Client: How does an antibody grip a site where an exposed loop mixes charged side chains, hydrophobic rings and backbone polar groups, next to a helix bearing glutamines? That is the problem posed by an AlpA family phage regulatory protein from an unclassified Acidovorax.

The target sequence, possibly a single domain, is: MALKAIPIQPDGADTDVPLKLIRRAELANMLGISRSMTYLKGKPDSRYFDPLFPVPIRIGVRMRCFLLSDVKKYLDALAQQRLAA

The starting antibody Fv is: VH: EVQLVQSGAEVKKPGESLKISCKGSGYTFTDFAIGWVRQMPGKGLEWMGFINPENGNTNYAPSFQGQVTISADKSISTAYLQWSSLKASDTAMYYCARAASSISPLLLASWGQGTLVTVSS VL: DIQMTQSPSSLSASVGDRVTITCRASQSVSLSLAWYQQKPGKAPKLLIYAADRLQSGVPSRFSGSGSGTDFTLTISSLQPEDFATYYCQQNLRAPATFGQGTKVEIK

Structure prediction before any mutation:
């Protein structure tokens, strides 16, 4: 199992985010949180609710995934929260 | 159902003290911050600050720091806003609101009905 | 402090009109922008959070867009119950400042 270092580049280029679907387990790994926490962060009445957390899209009857572009927006927003602290 | 019920309208004179209340129900009170918002007559909304009821931590807007006290009694699921010495300029509607979560205390999801405070001679 | 400026301060519109209200932040607030509706004599009600996400129970004619400093609330087809004052609010950092409000009236 290898951790990939994602290069940090000055943003502003909207053409370099691939169209890709991310399953919840992969999102949890990317964020370094439990799978359970990904549900809590998306649940409005949870004490852990995060209003910026990516909203899953529905694939078929039971499958829910996340757009990589939405995950990137979330990570960028978290970086802005850090700078504003 | 989440509900925030505020104490009734108040008519006061300058220099008097006042403590108004906001009782939360239908959820675990200590899980969510309570914010306070002022609306002066005919004016917009002004964010005053919040309290985390679990630990008592507060945050105030600079213009309200030292002017009011935000507190809570978690044993009765109630947040408070109080003045030690009211001024005529404190005449306003005061709302409490439940934040989205303890980690998102600035987004105001559910609101109380408001408490009108009138300060006049 | 982050100042929030709404435009217009008021507008008149007819039922069925498309209404657009803008909100500008003095510095970037990323996606941390909410819209509230307030009717006379009533408490504000959260409509939109995270710039473009509808709060539960809010009709789909309401939509939000924007990021950073420039944000828009749109009502696609104005209804009689939509006549109210609308406020934006940044919630990136304290103090969680509101815009001055936009009053939407019947023409």
């Amino acid at each position: 199992m290898a951790l990939k270092a994602i290069p940090i580049q000055p943003d502003g280029a909207d053409t370099d985010v691939p169209l890709k679907l991310i399953r919840r387990a992969e999102l949890a790994n990317m964020l370094g949180i439990s799978r359970s926490m990904t549900y809590l962060k998306g649940k409005p009445d949870s004490r852990y609710f995060d209003p910026l957390f990516p909203v899953p899209i529905r694939i078929g009857v039971r499958m829910r995934c996340f757009l990589l572009s939405d995950v990137k927006k979330y990570l960028d927003a978290l970086a802005q929260q850090r700078l504003a602290a | 159902e989440v509900q925030l019920v505020q104490s009734g309208a108040e008519v006061k004179k300058p220099g008097e003290s006042l403590k108004i209340s906001c009782k939360g129900s239908g959820y675990t009170f200590t899980d969510f911050a309570i914010g306070w918002v002022r609306q002066m007559p005919g004016k917009g909304l002004e964010w005053m600050g919040f309290i985390n009821p679990e630990n008592g931590n507060t945050n105030y807007a600079p213009s309200f720091q030292g002017q009011v006290t935000i507190s809570a009694d978690k044993s009765i699921s109630t947040a408070y806003l109080q003045w030690s010495s009211l001024k005529a300029s404190d005449t306003a509607m005061y709302y409490c609101a439940r934040a989205a979560s303890s980690i998102s205390p600035l987004l105001l999801a559910s609101w109380g009905q408001g408490t009108l405070v009138t300060v006049s001679s | 402090d982050i100042q929030m400026t709404q435009s217009p301060s008021s507008l008149s519109a007819s039922v069925g009109d498309r209404v657009t209200i803008t909100c500008r932040a003095s510095q970037s607030v990323s996606l941390s922008l909410a819209w509230y509706q307030q009717k006379p004599g009533k408490a504000p009600k959260l409509l939109i959070y995270a710039a473009d996400r509808l709060q539960s129970g809010v009709p789909s004619r309401f939509s939000g867009s924007g990021s950073g400093t420039d944000f828009t609330l749109t009502i696609s087809s104005l209804q009689p119950e939509d006549f109210a004052t609308y406020y934006c609010q940044q919630n990136l950092r304290a103090p969680a400042t509101f815009g001055q409000g936009t009053k939407v009236e019947i023409k």

Consultant: Every structure and outcome here comes from computational prediction, not from an assay. Numbering runs sequentially along each chain. In the starting model, the heavy chain meets the target loop from D45 to P51, while the light chain covers target F49 to F53 and the helix around Q80 to A84.

Client: The first candidate is heavy D31W + light R53Y. Heavy D31 forms a salt bridge with target R47. Light R53 hydrogen-bonds to the backbone of target P51, L52 and F53 and rests against L52. Does this raise, lower or preserve binding?

Consultant: It lowers predicted binding. The tryptophan touches target R47 without pairing with its charge, and the tyrosine lies against target V55, leaving the backbone bonds unmade. Either loss could matter.

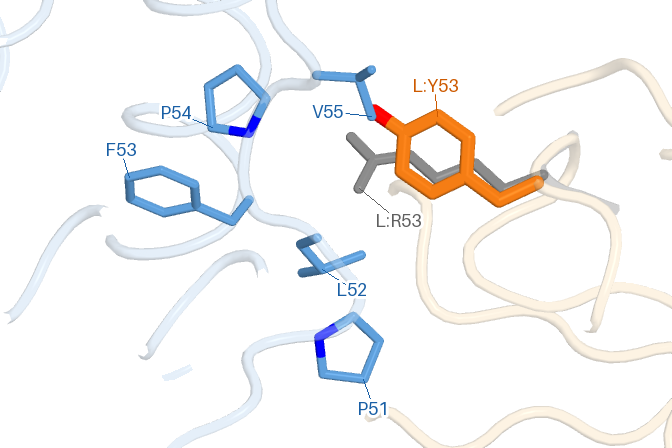
Light R53Y is shown near target P51 to V55, with the old side chain gray, the new one orange and target residues blue. These views use one predicted model apiece and draw its polar contacts as dashes; the text goes by what most predictions agree on, which may be fewer bonds.

Client: Back on the starting design, take heavy A100L + heavy S101V + light S30R. Heavy A100 and S101 touch target F49, S101 also bonds to its backbone and touches R47, and light S30 meets target Q80. Will this bind worse?

Consultant: Yes, far worse in the prediction, with no reliable placement on the target. Valine has no hydroxyl to hydrogen-bond with, but the other mutations could also be responsible.

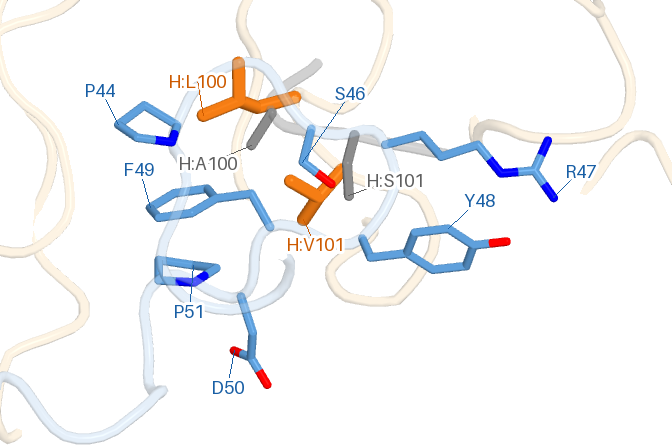
Heavy A100L + heavy S101V are shown near target R47, F49 and P51.

Client: For light R53Y alone, replacing the arginine that bonds to target P51, L52 and F53, which way does binding move?

Consultant: Sharply downward, by the prediction. The tyrosine shifts to target V55 and bonds to its backbone, while heavy I103 leaves target Y48. Arginine can donate hydrogen bonds to several carbonyls at once, which a lone hydroxyl probably cannot replace. The contacts don't explain why this fares worse than the pairing with heavy D31W.

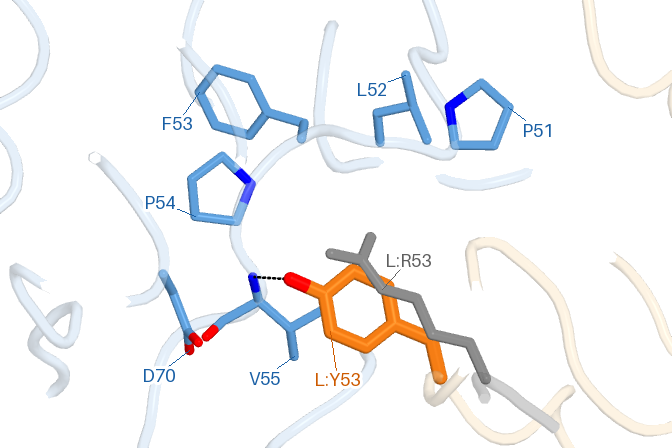
Light R53Y is shown beside target P51, L52, F53 and V55.

Client: Light S32 only grazes target L52 and Q81. Is light S32Y bad news for binding?

Consultant: No, it is predicted to be good news, and this becomes the best design so far. The tyrosine lies against target L52, A77 and Q81 and hydrogen-bonds to the backbone of A77. Light A50 also reaches target L52, though heavy A100, S101 and I103 give up some contact. The ring likely fills space between loop and helix that serine leaves empty.

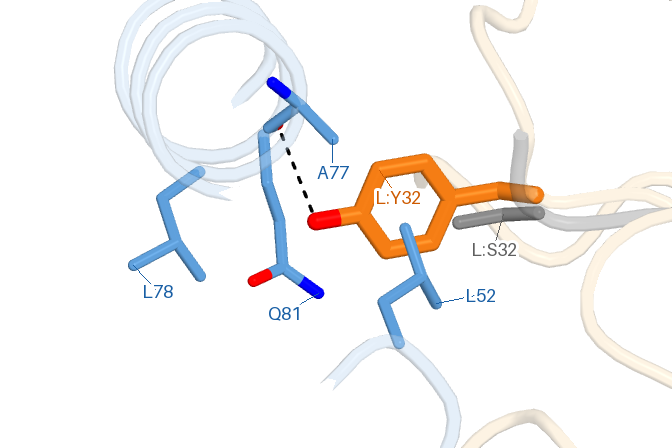
Light S32Y is shown among target L52, A77, L78 and Q81.

Client: From there, consider light Y32F + light A50W. Both residues touch target L52, and Y32 has those helix contacts. Does that hurt or help?

Consultant: It hurts predicted binding badly, and the model finds no dependable pose. Phenylalanine lacks the hydroxyl, and tryptophan may crowd a spot where alanine already reaches the target. These effects can't be separated.

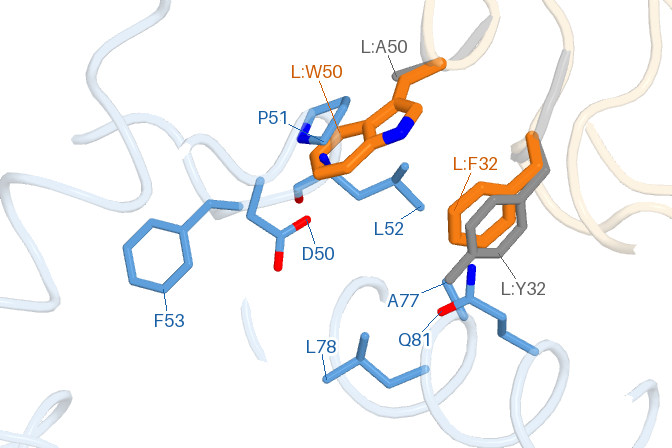
Light Y32F + light A50W are overlaid on the earlier design's pose, near target L52, A77 and Q81.

Client: Heavy L107 rests on target P51, and light R93 on target A84. Does heavy L107S + light R93F raise, lower or preserve binding?

Consultant: It greatly lowers expected binding, leaving the docking uncertain. Serine would remove hydrophobic cover from the proline, and phenylalanine puts a rigid ring in place of a flexible, charged chain. Either might be the cause.

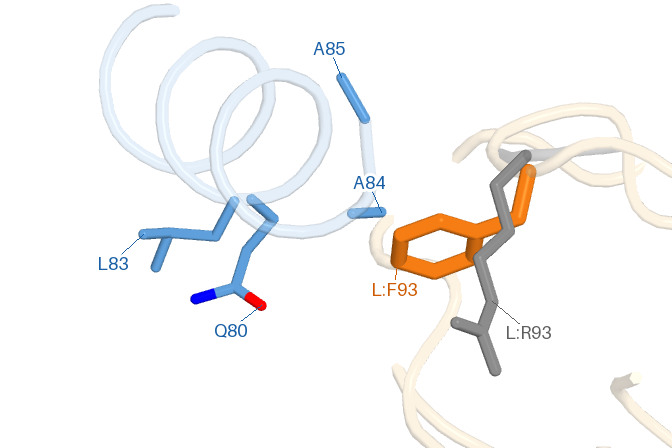
Light R93F is overlaid on the earlier design's pose, near target Q80, L83, A84 and A85.

Client: Light S30 touches target Q80, and light R53 holds the target loop's backbone. Is light S30L + light R53K going to bind worse?

Consultant: Yes, it is predicted to be much worse, with no trustworthy complex. Lysine keeps the charge but lacks arginine's broad, flat array of hydrogen-bond donors. Leucine beside a polar glutamine may contribute too.

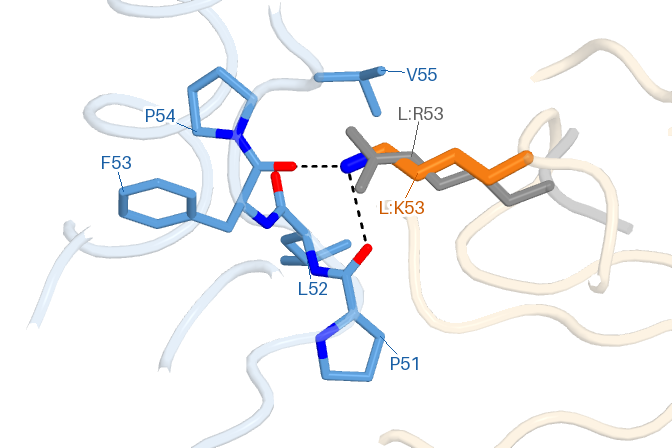
Light R53K is shown beside target P51 to V55.

Client: Now heavy S101R + light S30M + light R53K. Heavy S101 touches target F49 and bonds to its backbone, and the light residues have the contacts just described. What is the direction of change?

Consultant: Computed binding falls steeply, again without a settled pose. Arginine may be too long for a position so near the target backbone, but light R53K and a larger light residue 30 are suspects as well.

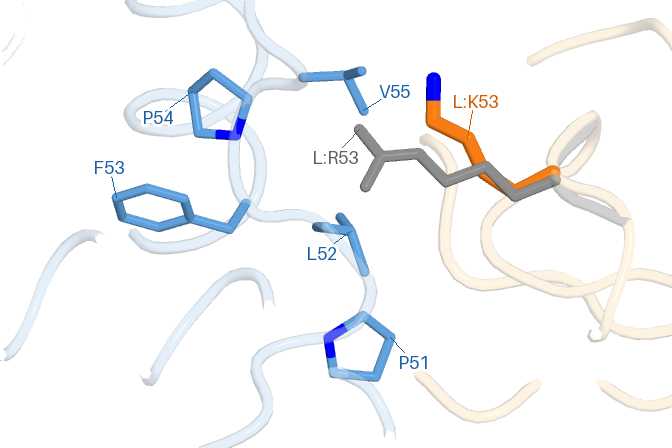
Light R53K is overlaid on the earlier design's pose, beside target P51 to V55.

Client: Is heavy I103L + light S30W + light R53H bad news? Heavy I103 now touches target D50, light S30 meets target Q80, and light R53 bonds to target P51 through F53.

Consultant: Yes, very bad news for predicted binding, and the antibody can't be placed with confidence. Histidine is shorter than arginine and mostly uncharged, so it probably can't make the same bonds. The other mutations' share is unknown.

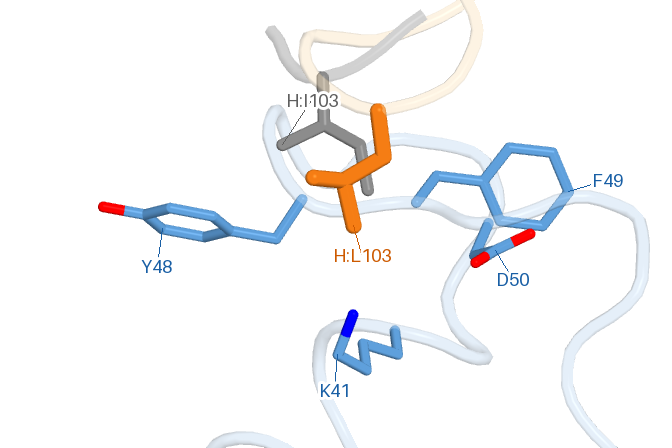
Heavy I103L is shown near target K41, Y48, F49 and D50.

Client: Heavy S102 hydrogen-bonds to the backbone of target R47, including through its own backbone, and heavy I103 touches target D50. Does heavy S102T + heavy I103L hurt or help?

Consultant: Neither: predicted binding is about the same, so the light S32Y design stays. Threonine still bonds to target R47 and now leans on it, while leucine makes no lasting contact. Heavy S101 gains target P51, but heavy S104 loses it and heavy F32 leaves R47. The trades seem to cancel, which suggests heavy I103L is not what sinks the previous candidate.

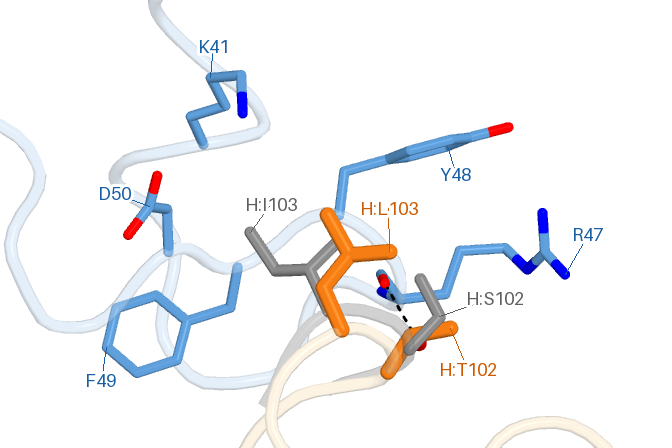
Heavy S102T + heavy I103L are shown near target R47, Y48, F49 and D50.

Client: Heavy D31 pairs with target R47, and heavy S101 bonds to the backbone of target F49. Does heavy D31N + heavy S101E raise, lower or preserve binding?

Consultant: It lowers modelled binding a great deal. Asparagine touches target R47 but is neutral, so the salt bridge goes. Glutamate lies on target F49 and P51 without the backbone bond, and heavy S102 loses its backbone-to-backbone bond with R47. Contact remains, but the polar links that probably align the loops are depleted.

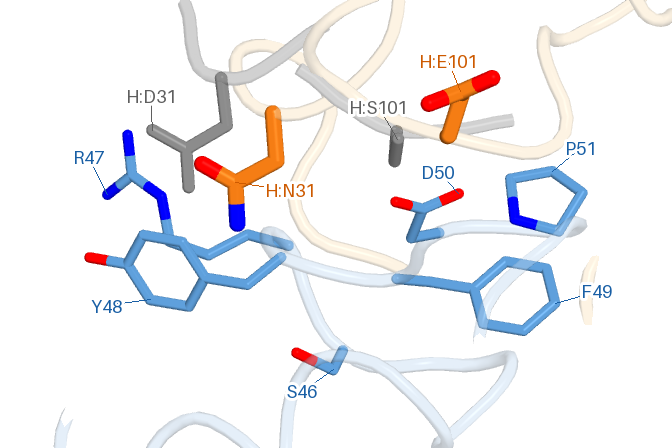
Heavy D31N + heavy S101E are shown along target S46 to P51.

Client: Heavy A100 now only brushes target P44, S46 and F49, and heavy S102 bonds to the backbone of target R47. Will heavy A100I + heavy S102F bind worse?

Consultant: No, better by the prediction, making this the best design so far. Isoleucine settles against target F49. Phenylalanine lies along target R47 and keeps the backbone-to-backbone bond, which needs no particular side chain. Both plausibly bury more surface, and neither can take sole credit.

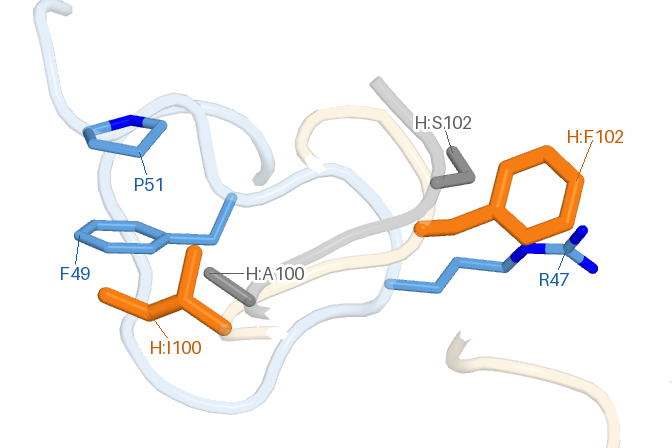
Heavy A100I + heavy S102F are shown with target R47, F49 and P51.

Client: On that design, take heavy R98G + light Y32F + light R53K. Heavy R98 forms a salt bridge with target D45, light Y32 bonds to target A77, and light R53 to target P51, L52 and F53. Which way does binding go?

Consultant: Downward in the prediction. Glycine loses target D45. Phenylalanine keeps the packing on target L52, A77 and Q81, but not the hydrogen bond. Lysine bonds to target P51 and F53 yet lets go of L52. Each mutation sheds a polar interaction, though the surviving pose shows that neither light mutation necessarily prevents docking.

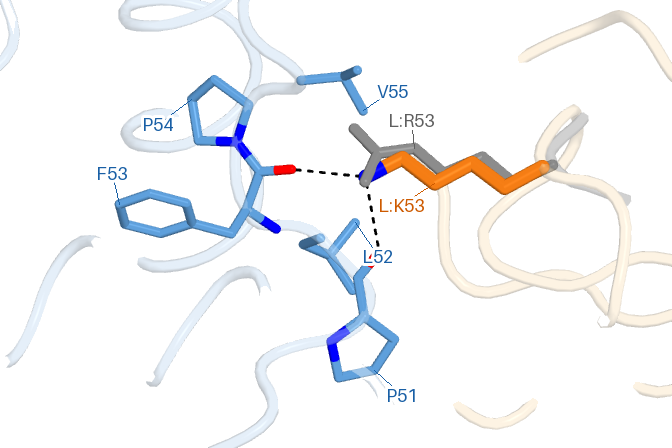
Light R53K is shown against target P51, L52 and F53.

Client: Heavy I103 touches target F49 and D50, light L92 touches target Q81 and A84, and light R93 touches A84. Is heavy I103E + light L92I + light R93K bad news?

Consultant: No, good news for predicted binding, and all are carried into the best design so far. The new light residues keep the same partners, and the glutamate only skims target R47. Elsewhere, heavy I100 reaches target P51, light S28 bonds to target Q80, and light Y32 bonds to target Q81. The gain may come from a better overall fit, with no single mutation clearly responsible.

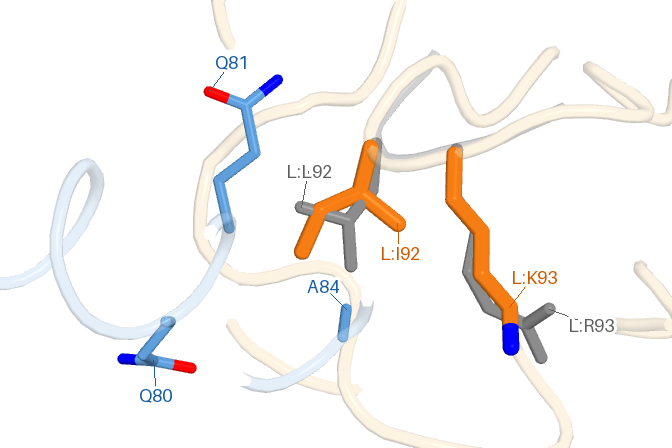
Light L92I + light R93K are shown beside target Q80, Q81 and A84.

Client: Light A50 touches target L52, light N91 hardly reaches target Q81, and light I92 lies on Q81 and A84. Does light A50L + light N91V + light I92L hurt or help?

Consultant: It hurts expected binding severely, and no convincing pose emerges. Leucine at light 92 is accommodated in earlier designs, so suspicion falls on the other mutations. As with light A50W, enlarging the alanine may cause crowding.

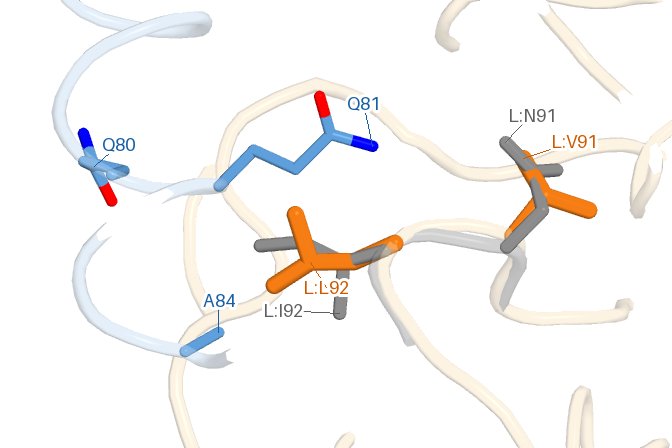
Light N91V + light I92L are overlaid on the earlier design's pose, near target Q80, Q81 and A84.

Client: With light S30 on target Q80 and light I92 on target Q81 and A84, does light S30N + light I92T raise, lower or preserve binding?

Consultant: It lowers predicted binding. Asparagine bonds to target Q80 and touches A77, threonine bonds to target Q81, and heavy E103 pairs with target K41. However, light Y32 loses its hydrogen bonds, and light 92 and K93 both leave target A84. The new polar contacts apparently don't repay those losses.

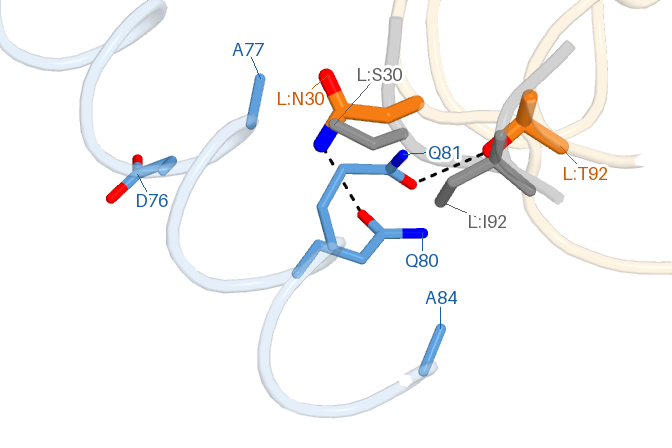
Light S30N + light I92T are shown along target A77, Q80, Q81 and A84.

Client: Heavy D31 pairs with target R47, light Y49 covers target F49 and P51, and light N91 grazes target Q81. Will heavy D31E + light Y49V + light N91Y bind worse?

Consultant: Yes, worse as modelled. Glutamate keeps the charge but loses the salt bridge, and those from heavy E54 to target R47 and heavy R98 to target D45 also vanish. Valine retains only target P51, and the new tyrosine makes little contact. A backbone bond from light I92 to target Q81 evidently doesn't compensate. Side-chain length seems to matter along with charge.

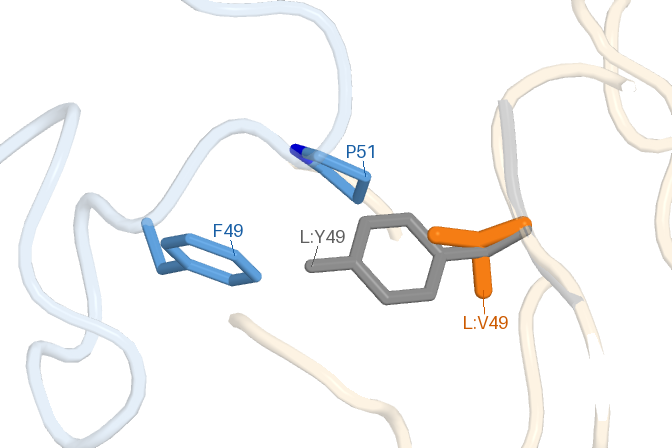
Light Y49V is shown with target F49 and P51.

Client: Which design is best overall?

Consultant: The one carrying heavy A100I + heavy S102F + heavy I103E + light S32Y + light L92I + light R93K. Its modelled interface is confident, and it is predicted to bind far better than the starting design.

Its sequence is: VH: EVQLVQSGAEVKKPGESLKISCKGSGYTFTDFAIGWVRQMPGKGLEWMGFINPENGNTNYAPSFQGQVTISADKSISTAYLQWSSLKASDTAMYYCARAISFESPLLLASWGQGTLVTVSS VL: DIQMTQSPSSLSASVGDRVTITCRASQSVSLYLAWYQQKPGKAPKLLIYAADRLQSGVPSRFSGSGSGTDFTLTISSLQPEDFATYYCQQNIKAPATFGQGTKVEIK

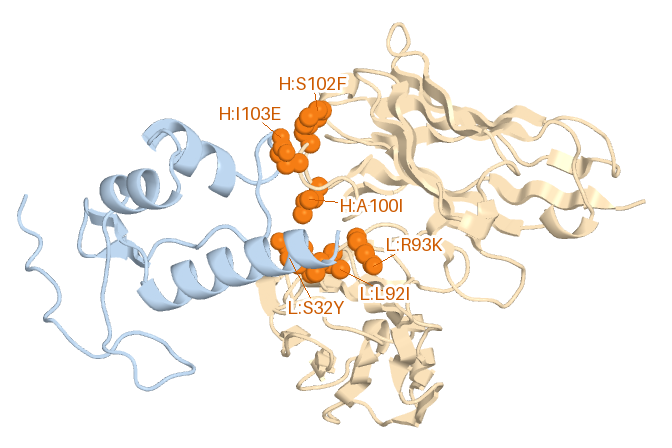
The final complex is shown with the target pale blue, the binder pale orange and the side chains that differ from the start as orange spheres.

Client: So what does this target want from a binder?

Consultant: The predictions favor keeping the polar anchors and adding packing around them. The clearest single-mutation evidence is for arginine at light 53, facing the backbone of target P51 to F53, and tyrosine at light 32, between target L52 and the helix.

The rest is inferred from combined mutations. Target R47 suits the acids heavy D31 and E54, with heavy F102 alongside, and target D45 suits heavy R98. Heavy 101 favors serine for bonding to the backbone of target F49. The rings of target F49 and P51 favor hydrophobic cover from heavy I100, heavy L107 and light Y49, while target Q81 and A84 suit an aliphatic residue at light 92.

The predictions argue against replacing light R53, altering heavy D31 or S101, enlarging light S30 or A50, and accepting new hydrogen bonds at the cost of those made by light Y32.